User: The target is a MarR family transcriptional regulator from Xanthomonadaceae.

Target sequence: MRVQNETPGVPASGCSCHRLRKIARLMTQRYDRALAPAGINVNQYAILRHARGQPQTVGALARSLGMERSTLSRDLGHLVAAGWVCLQRDPDDARQRRVEMRPAGDAVLRVAEPLWRATQLQIEALMGVDEVGRLHAVLDRATRTLAA

Starting minibinder: GNSSPIKEFFRLFTEAMSKGDPKAIKELREAASKPAGDDEKLEKELVKKLEKAIRLSKKANQNDDEKAAKEAAKILSEIVYLLAKLLLREQSQ

Predicted starting complex, target first:
């Protein structure tokens, strides 16, 4: 990455939202391209990774993903249609659903994980392992601060 | 268990990428020796590329070597392509 200035006369963007949206688009495109042969995108991959293990309520899963419940519910509809997860009625509260990983969901994760991992290593090679670690730390801290 | 040989290769490949140690790479290399024909060639090529990517990534990190970093990233893109190719062959069988 060069340190040289941008085009003369155009101020550098100071907007954090703009910077984050730009890098999110670039990273999403890279991961989605890599995961496409497995039939999954990076958002779906992340949801399945977090859903692995014991069944969770939709609310708990949304909190762990940092997603709005309504957004997650819509995305879960696609994962149910794919046969990767199922929604179970919560035995203690009929208004809640629990997300359970199905065998097909585990299977797609096993195929997708090497594709995802190779992409992660590519980004680490390009940016530097330490720099990626610093980025993650800053993003995690910002998430905690702004979610309060 | 009930895994196909290709699914076992994917599992071992992921483990080798995560660990990068000689034992994980040896187990992966042994798994790549089991298929015959095009799968064997493709799996062996993947192992060779992974070993090279690990070497280049280490060189890039230790020496702040931008050229080694770009080469490692290119090889990792090739690994993604070859993994996808192997996946499509499994689905065709």
């Amino acid at each position: 990455m060069r340190v040289q200035n941008e085009t003369p006369g155009v101020p550098a963007s100071g907007c954090s939202c703009h910077r984050l949206r730009k890098i999110a688009r670039l990273m999403t495109q890279r991961y989605d391209r890599a995961l496409a042969p497995a039939g999954i995108n990076v958002n779906q991959y992340a949801i399945l990774r977090h859903a692995r293990g014991q069944p969770q309520t939709v609310g708990a899963l949304a909190r762990s993903l940092g997603m709005e419940r309504s957004t997650l519910s819509r995305d879960l509809g696609h994962l149910v249609a794919a046969g990767w997860v199922c929604l179970q009625r919560d035995p203690d509260d009929a208004r809640q659903r629990r997300v359970e990983m199905r065998p097909a969901g585990d299977a797609v994760l096993r195929v997708a994980e090497p594709l995802w991992r190779a992409t992660q290593l590519q980004i680490e090679a390009l940016m530097g392992v330490d720099e990626v670690g610093r980025l993650h730390a800053v993003l995690d801290r910002a998430t905690r601060t702004l979610a309060a | 268990g009930n895994s196909s040989p290709i699914k076992e290769f994917f599992r071992l490949f992921t483990e080798a990428m995560s660990k990068g140690d000689p034992k994980a790479i040896k187990e992966l290399r042994e798994a790549a020796s089991k298929p015959a024909g095009d799968d064997e060639k493709l799996e062996k090529e993947l192992v060779k590329k992974l070993e090279k990517a690990i070497r280049l990534s280490k060189k890039a990190n230790q020496n702040d070597d931008e050229k080694a970093a770009k080469e490692a990233a290119k090889i990792l893109s090739e690994i993604v392509y070859l993994l996808a190719k192997l996946l499509l062959r499994e689905q065709s069988q």

All structures and binding effects discussed here are computed, not measured.

What does L87M do in the first round?

Model: It scores level with the starting design, which remains the running best. In helix 4 of the binder, Leu87 rests against the target's Pro37, Ala38 and Val111. Methionine keeps Val111 and trades the other two for Leu115, plausibly an even exchange of nonpolar contacts.

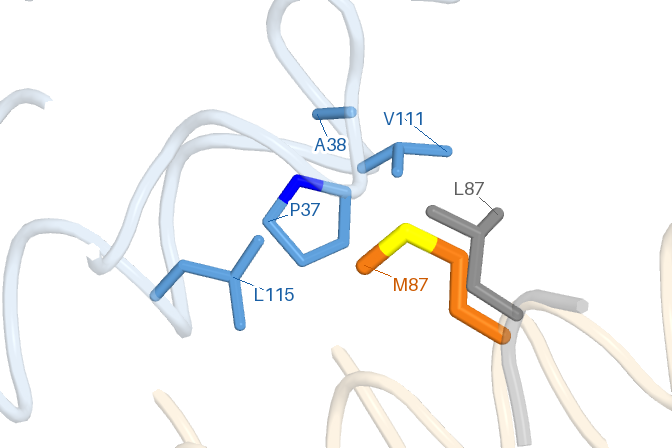
L87M, with the old side chain in gray, the new one in orange, and target Pro37, Ala38, Val111 and Leu115 in blue. Dashes in these pictures mark polar contacts in a single prediction; the text follows the consensus of the predictions, so the two can differ.

User: What about T14N, in helix 1?

Model: The calculation strongly favors it, making this the running best. Like threonine, Asn14 lies against target Glu113 and Pro114, but it also reaches Arg117 and hydrogen-bonds to it, while binder Ser18 loses its bond to that arginine. The amide may be the better-placed partner for the charged side chain.

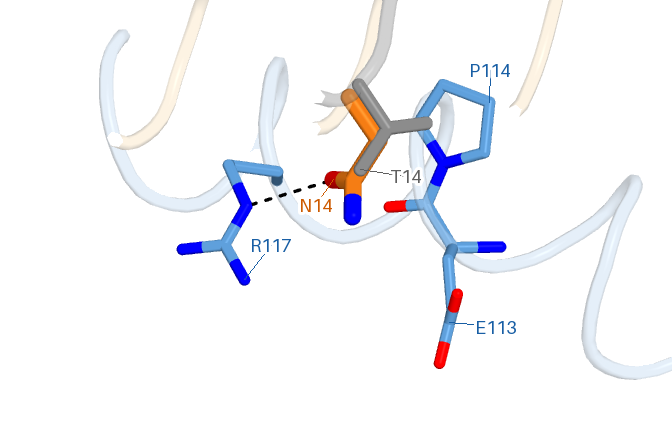
T14N beside target Glu113, Pro114 and Arg117.

User: With Asn14 in place, how does K7V/M17Q fare?

Model: It ranks far lower and is dropped. Binder Lys7 only grazes target Ala107 and Val111, whereas Met17 nestles among Pro114, Arg117, Ala118 and Leu121. The variant has no reliable pose. A polar amide may suit that largely nonpolar patch poorly, though this round cannot separate the replacements.

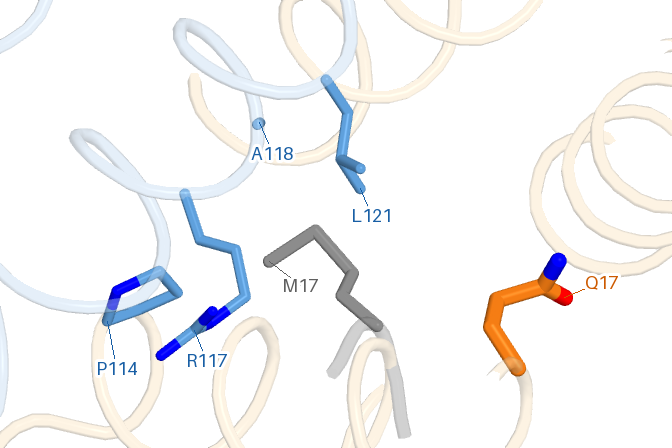
M17Q laid onto the earlier pose, with target Pro114, Arg117, Ala118 and Leu121.

User: And F10L/L87M?

Model: The pair scores below the running best. Binder Phe10 covers target Val111 and Pro114, but leucine just brushes Pro114. Met87 again shifts toward Leu115, and binder Asn14 loses its packing against Arg117. Since L87M alone was neutral on the starting design, losing the aromatic ring is the likelier cause.

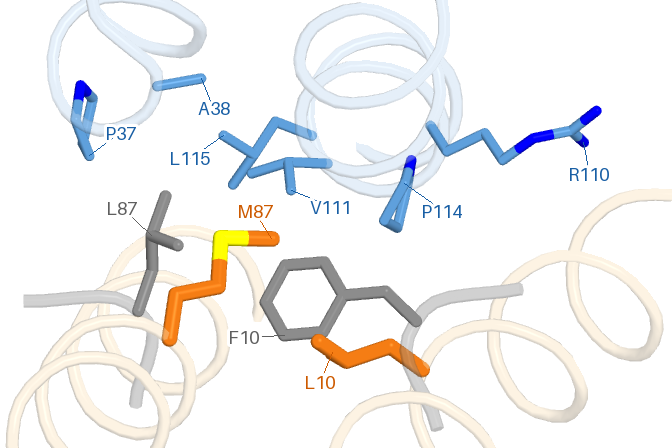
F10L/L87M near target Pro37, Ala38, Val111, Pro114 and Leu115.

User: What happens with F10Y/L88H?

Model: This is disfavored by the calculation, so Phe10 and Leu88 stay. Tyrosine keeps the contacts with target Val111 and Pro114, and binder position 88 has no lasting target contact before or after. The contacts leave the decline unexplained.

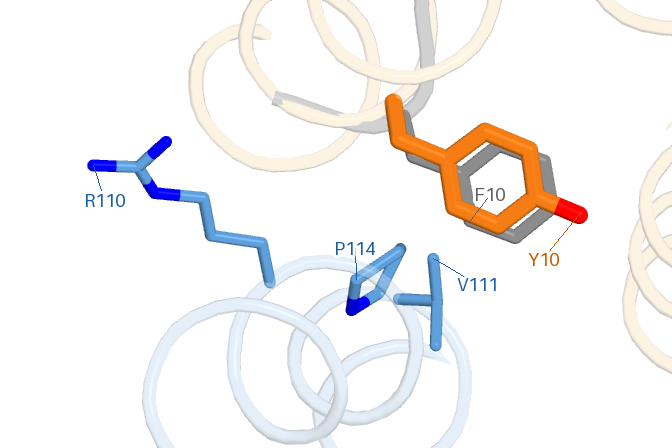
F10Y beside target Arg110, Val111 and Pro114.

User: Does S3A matter?

Model: The ranking is essentially unchanged, and the replacement is not kept. This binder loop position makes no persistent contact with the target as either serine or alanine.

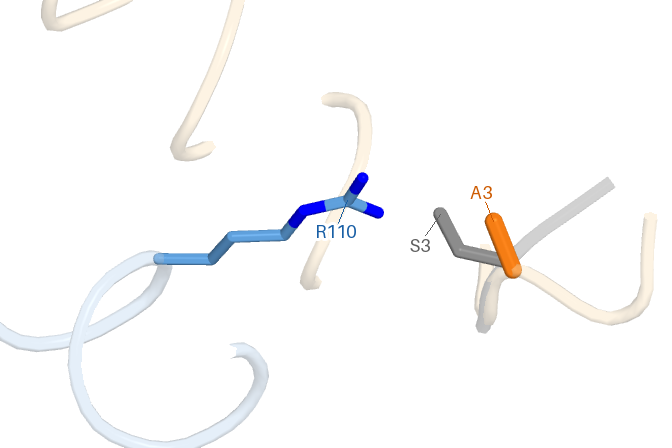
S3A with target Arg110.

User: How does M17W do?

Model: It is expected to be a much weaker binder and is set aside. Methionine's fit against target Pro114, Arg117, Ala118 and Leu121 gives way to an uncertain pose. Tryptophan is hydrophobic too, but its rigid rings may be too bulky for a site that accommodates a slim, flexible chain.

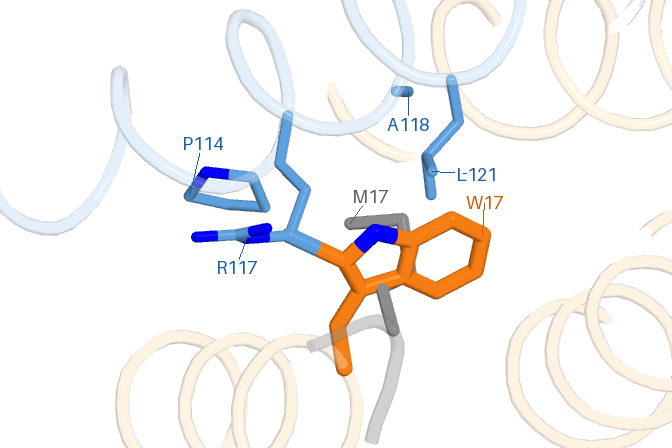
M17W with target Pro114, Arg117, Ala118 and Leu121.

User: And L83M, in helix 4?

Model: It scores far below the running best, so Leu83 stays. Both side chains contact target Pro114 and Leu115, although binder Leu87 now loses Ala38. Leucine's branched shape may seat the helix better, but the contacts hardly account for so large a drop.

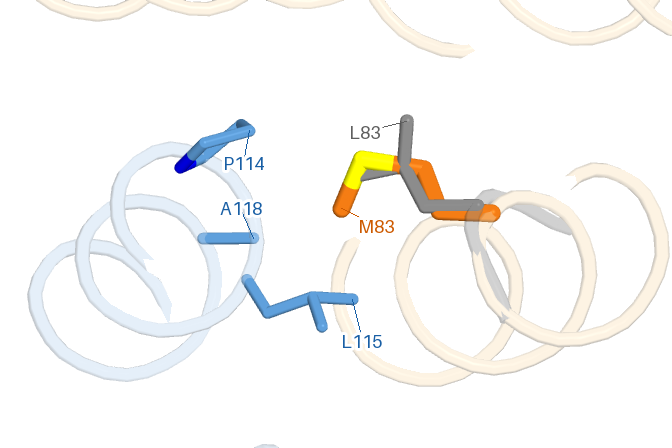
L83M near target Pro114, Leu115 and Ala118.

User: What comes of S77Q/V80I?

Model: The pair ranks higher and becomes the running best. Binder Ser77 only skims target Gln122 by this stage, while the longer glutamine hydrogen-bonds to it. Ile80 retains valine's contacts with target Ala34 and Ala118 and adds Thr119. Extra reach may help at both helix 4 positions, but neither can be credited alone.

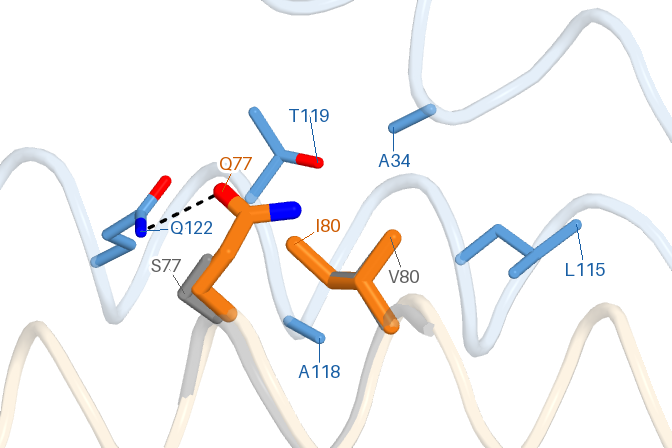
S77Q/V80I with target Ala34, Ala118, Thr119 and Gln122.

User: Building on that, what about N2E/D38E?

Model: The calculation has no real preference, and the running best stands. Binder positions 2, in a loop, and 38, in helix 3, form no stable target contacts with either set of side chains.

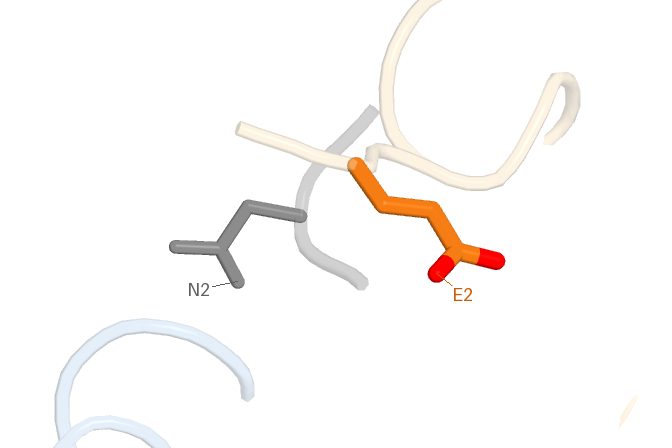
N2E, with the old binder laid onto the new pose and no target residue close enough to draw.

User: And K7L/N61D?

Model: It ranks about the same and is not carried forward. Leu7 settles against target Ala107 and Arg110, where lysine only grazed Ala107 and Val111. Binder position 61, in helix 3, stays in marginal contact with target Val129. The added packing brings no net predicted gain.

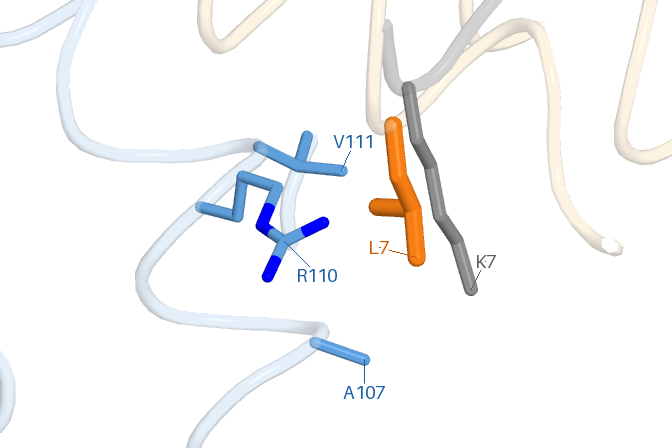
K7L beside target Ala107, Arg110 and Val111.

User: How does M17E/L83I turn out?

Model: The calculation strongly disfavors it, and it is discarded. Binder Met17 and Leu83 both normally touch target Pro114, and with both replaced no dependable pose emerges. Glutamate would bring charge into a mostly nonpolar patch, and isoleucine branches closer to the backbone than leucine. Either could be responsible.

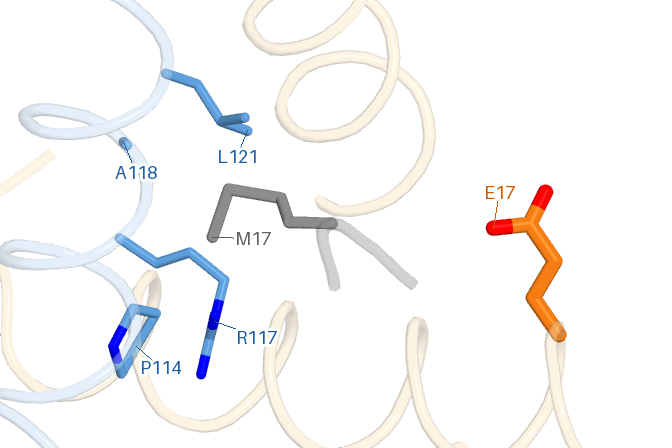
M17E laid onto the earlier pose, with target Pro114, Arg117, Ala118 and Leu121.

User: What of N14Q/I79T/L83E?

Model: This ranks far below the running best, and none of it is kept. No trustworthy pose is available to inspect. Lengthening binder Asn14 could upset its bond to target Arg117, and Glu83 would put a charge against Pro114 and Leu115. Binder Ile79 had only slight contact with target Ala118. The individual effects remain unknown.

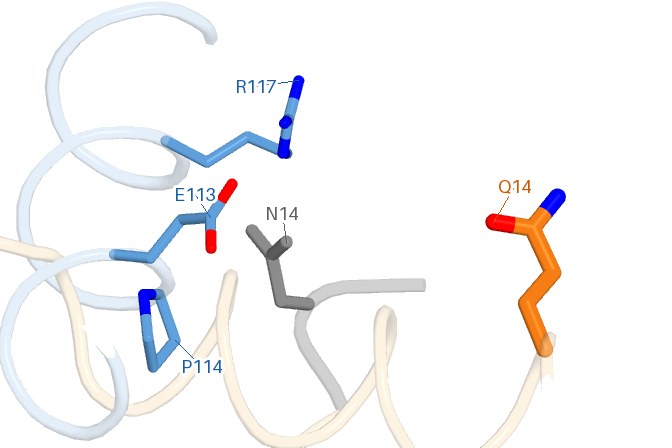
N14Q laid onto the earlier pose, with target Glu113, Pro114 and Arg117.

User: What does A69F do?

Model: It is expected to be a weaker binder, so Ala69 stays. The helix 4 alanine scarcely reaches target Ala125, while phenylalanine presses against it. More contact does not help here, perhaps because the ring is awkward to accommodate.

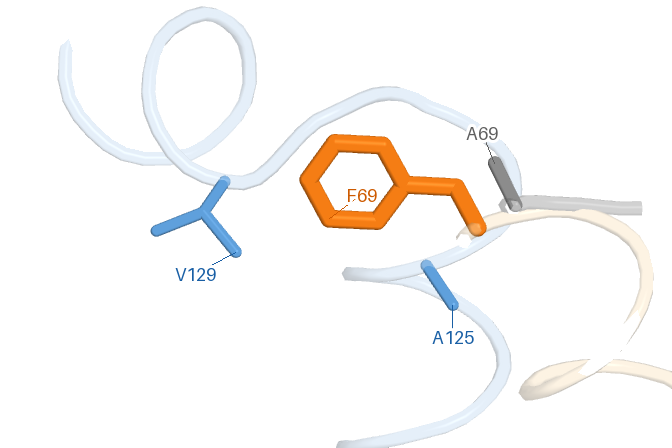
A69F near target Ala125 and Val129.

User: And K7E/M17H/L83M?

Model: It scores far lower, leaving the running best in place. The pose is too uncertain to assign contacts. L83M was already costly alone, and histidine puts a polar ring where binder Met17 met target Pro114, Arg117, Ala118 and Leu121. The effect of Glu7 cannot be separated from these.

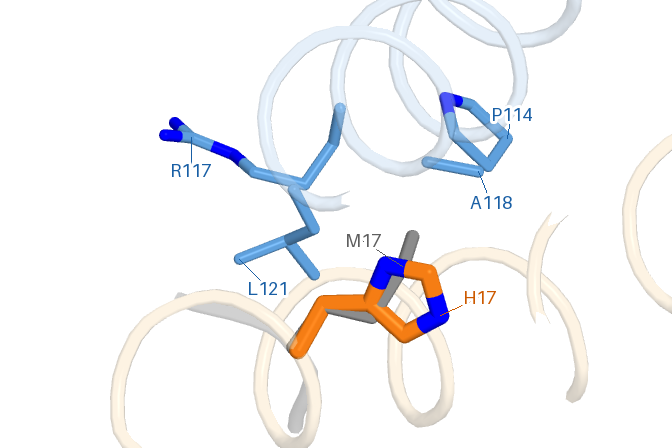
M17H with target Pro114, Arg117, Ala118 and Leu121.

User: How about K7V/A84G/Q91K?

Model: The calculation favors it, and it becomes the running best. Binder Val7 sits against target Arg110 and Val111, making fuller contact than lysine. Gly84 loosens alanine's contact with target Pro37 and brushes Leu115, while Lys91 hydrogen-bonds to the backbone of Pro37, which glutamine only grazed. Binder Leu76 also gains target Ala118. No single replacement can take the credit, but the presence of Val7 here suggests that M17Q drove the drop with K7V/M17Q.

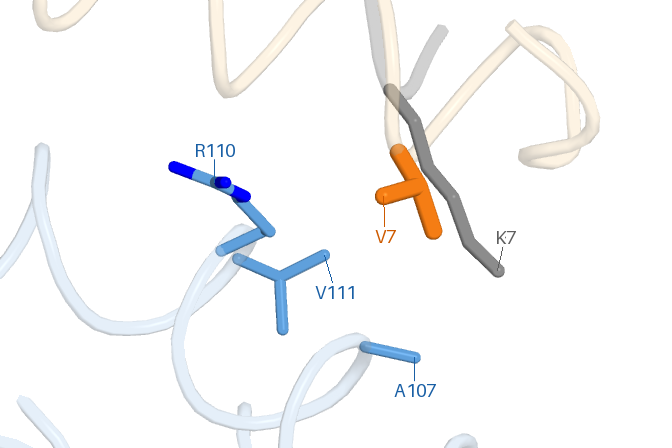
K7V beside target Ala107, Arg110 and Val111.

User: Which design is best overall, and what does this target want?

Model: The best carries K7V/T14N/S77Q/V80I/A84G/Q91K. It ranks far above the start, and its interface is predicted with confidence.

Final sequence: GNSSPIVEFFRLFNEAMSKGDPKAIKELREAASKPAGDDEKLEKELVKKLEKAIRLSKKANQNDDEKAAKEAAKILQEIIYLLGKLLLREKSQ

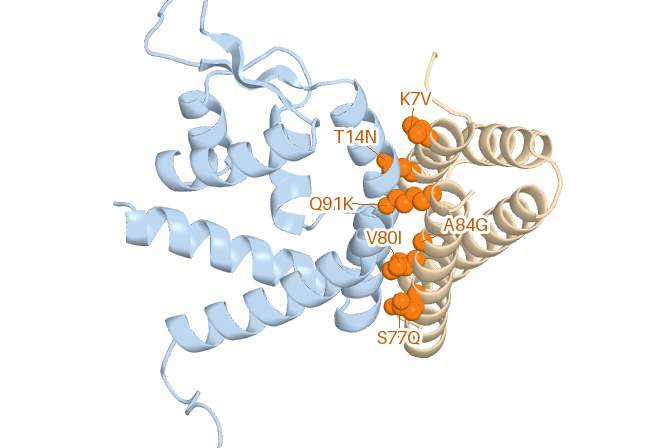
The final complex, with the target in pale blue, the binder in pale orange and the changed side chains as orange spheres.

The predictions favor nonpolar side chains from binder helices 1 and 4 along the target stretch from Val111 to Leu121: aromatic Phe10, flexible Met17, and aliphatic Leu76, Ile80, Leu83 and Leu87. Met17 and Leu83 look least tolerant, since every variant altering either ranks far lower, while position 87 accepts methionine.

Around this core, they favor well-placed hydrogen bonds. The clearest gain comes from binder Asn14, which pairs with target Arg117. Binder Gln77 bonding to target Gln122, and binder Lys91 to the target's Pro37 backbone, are supported only in combinations, as are Val7, Ile80 and Gly84.

The predictions argue against a bulky ring at binder position 17 or 69, methionine at 83 and, less certainly, replacing Phe10 or putting polar groups at 17 or 83. The replacements tried at binder positions 2, 3 and 38, which lack lasting target contact, offer no predicted benefit.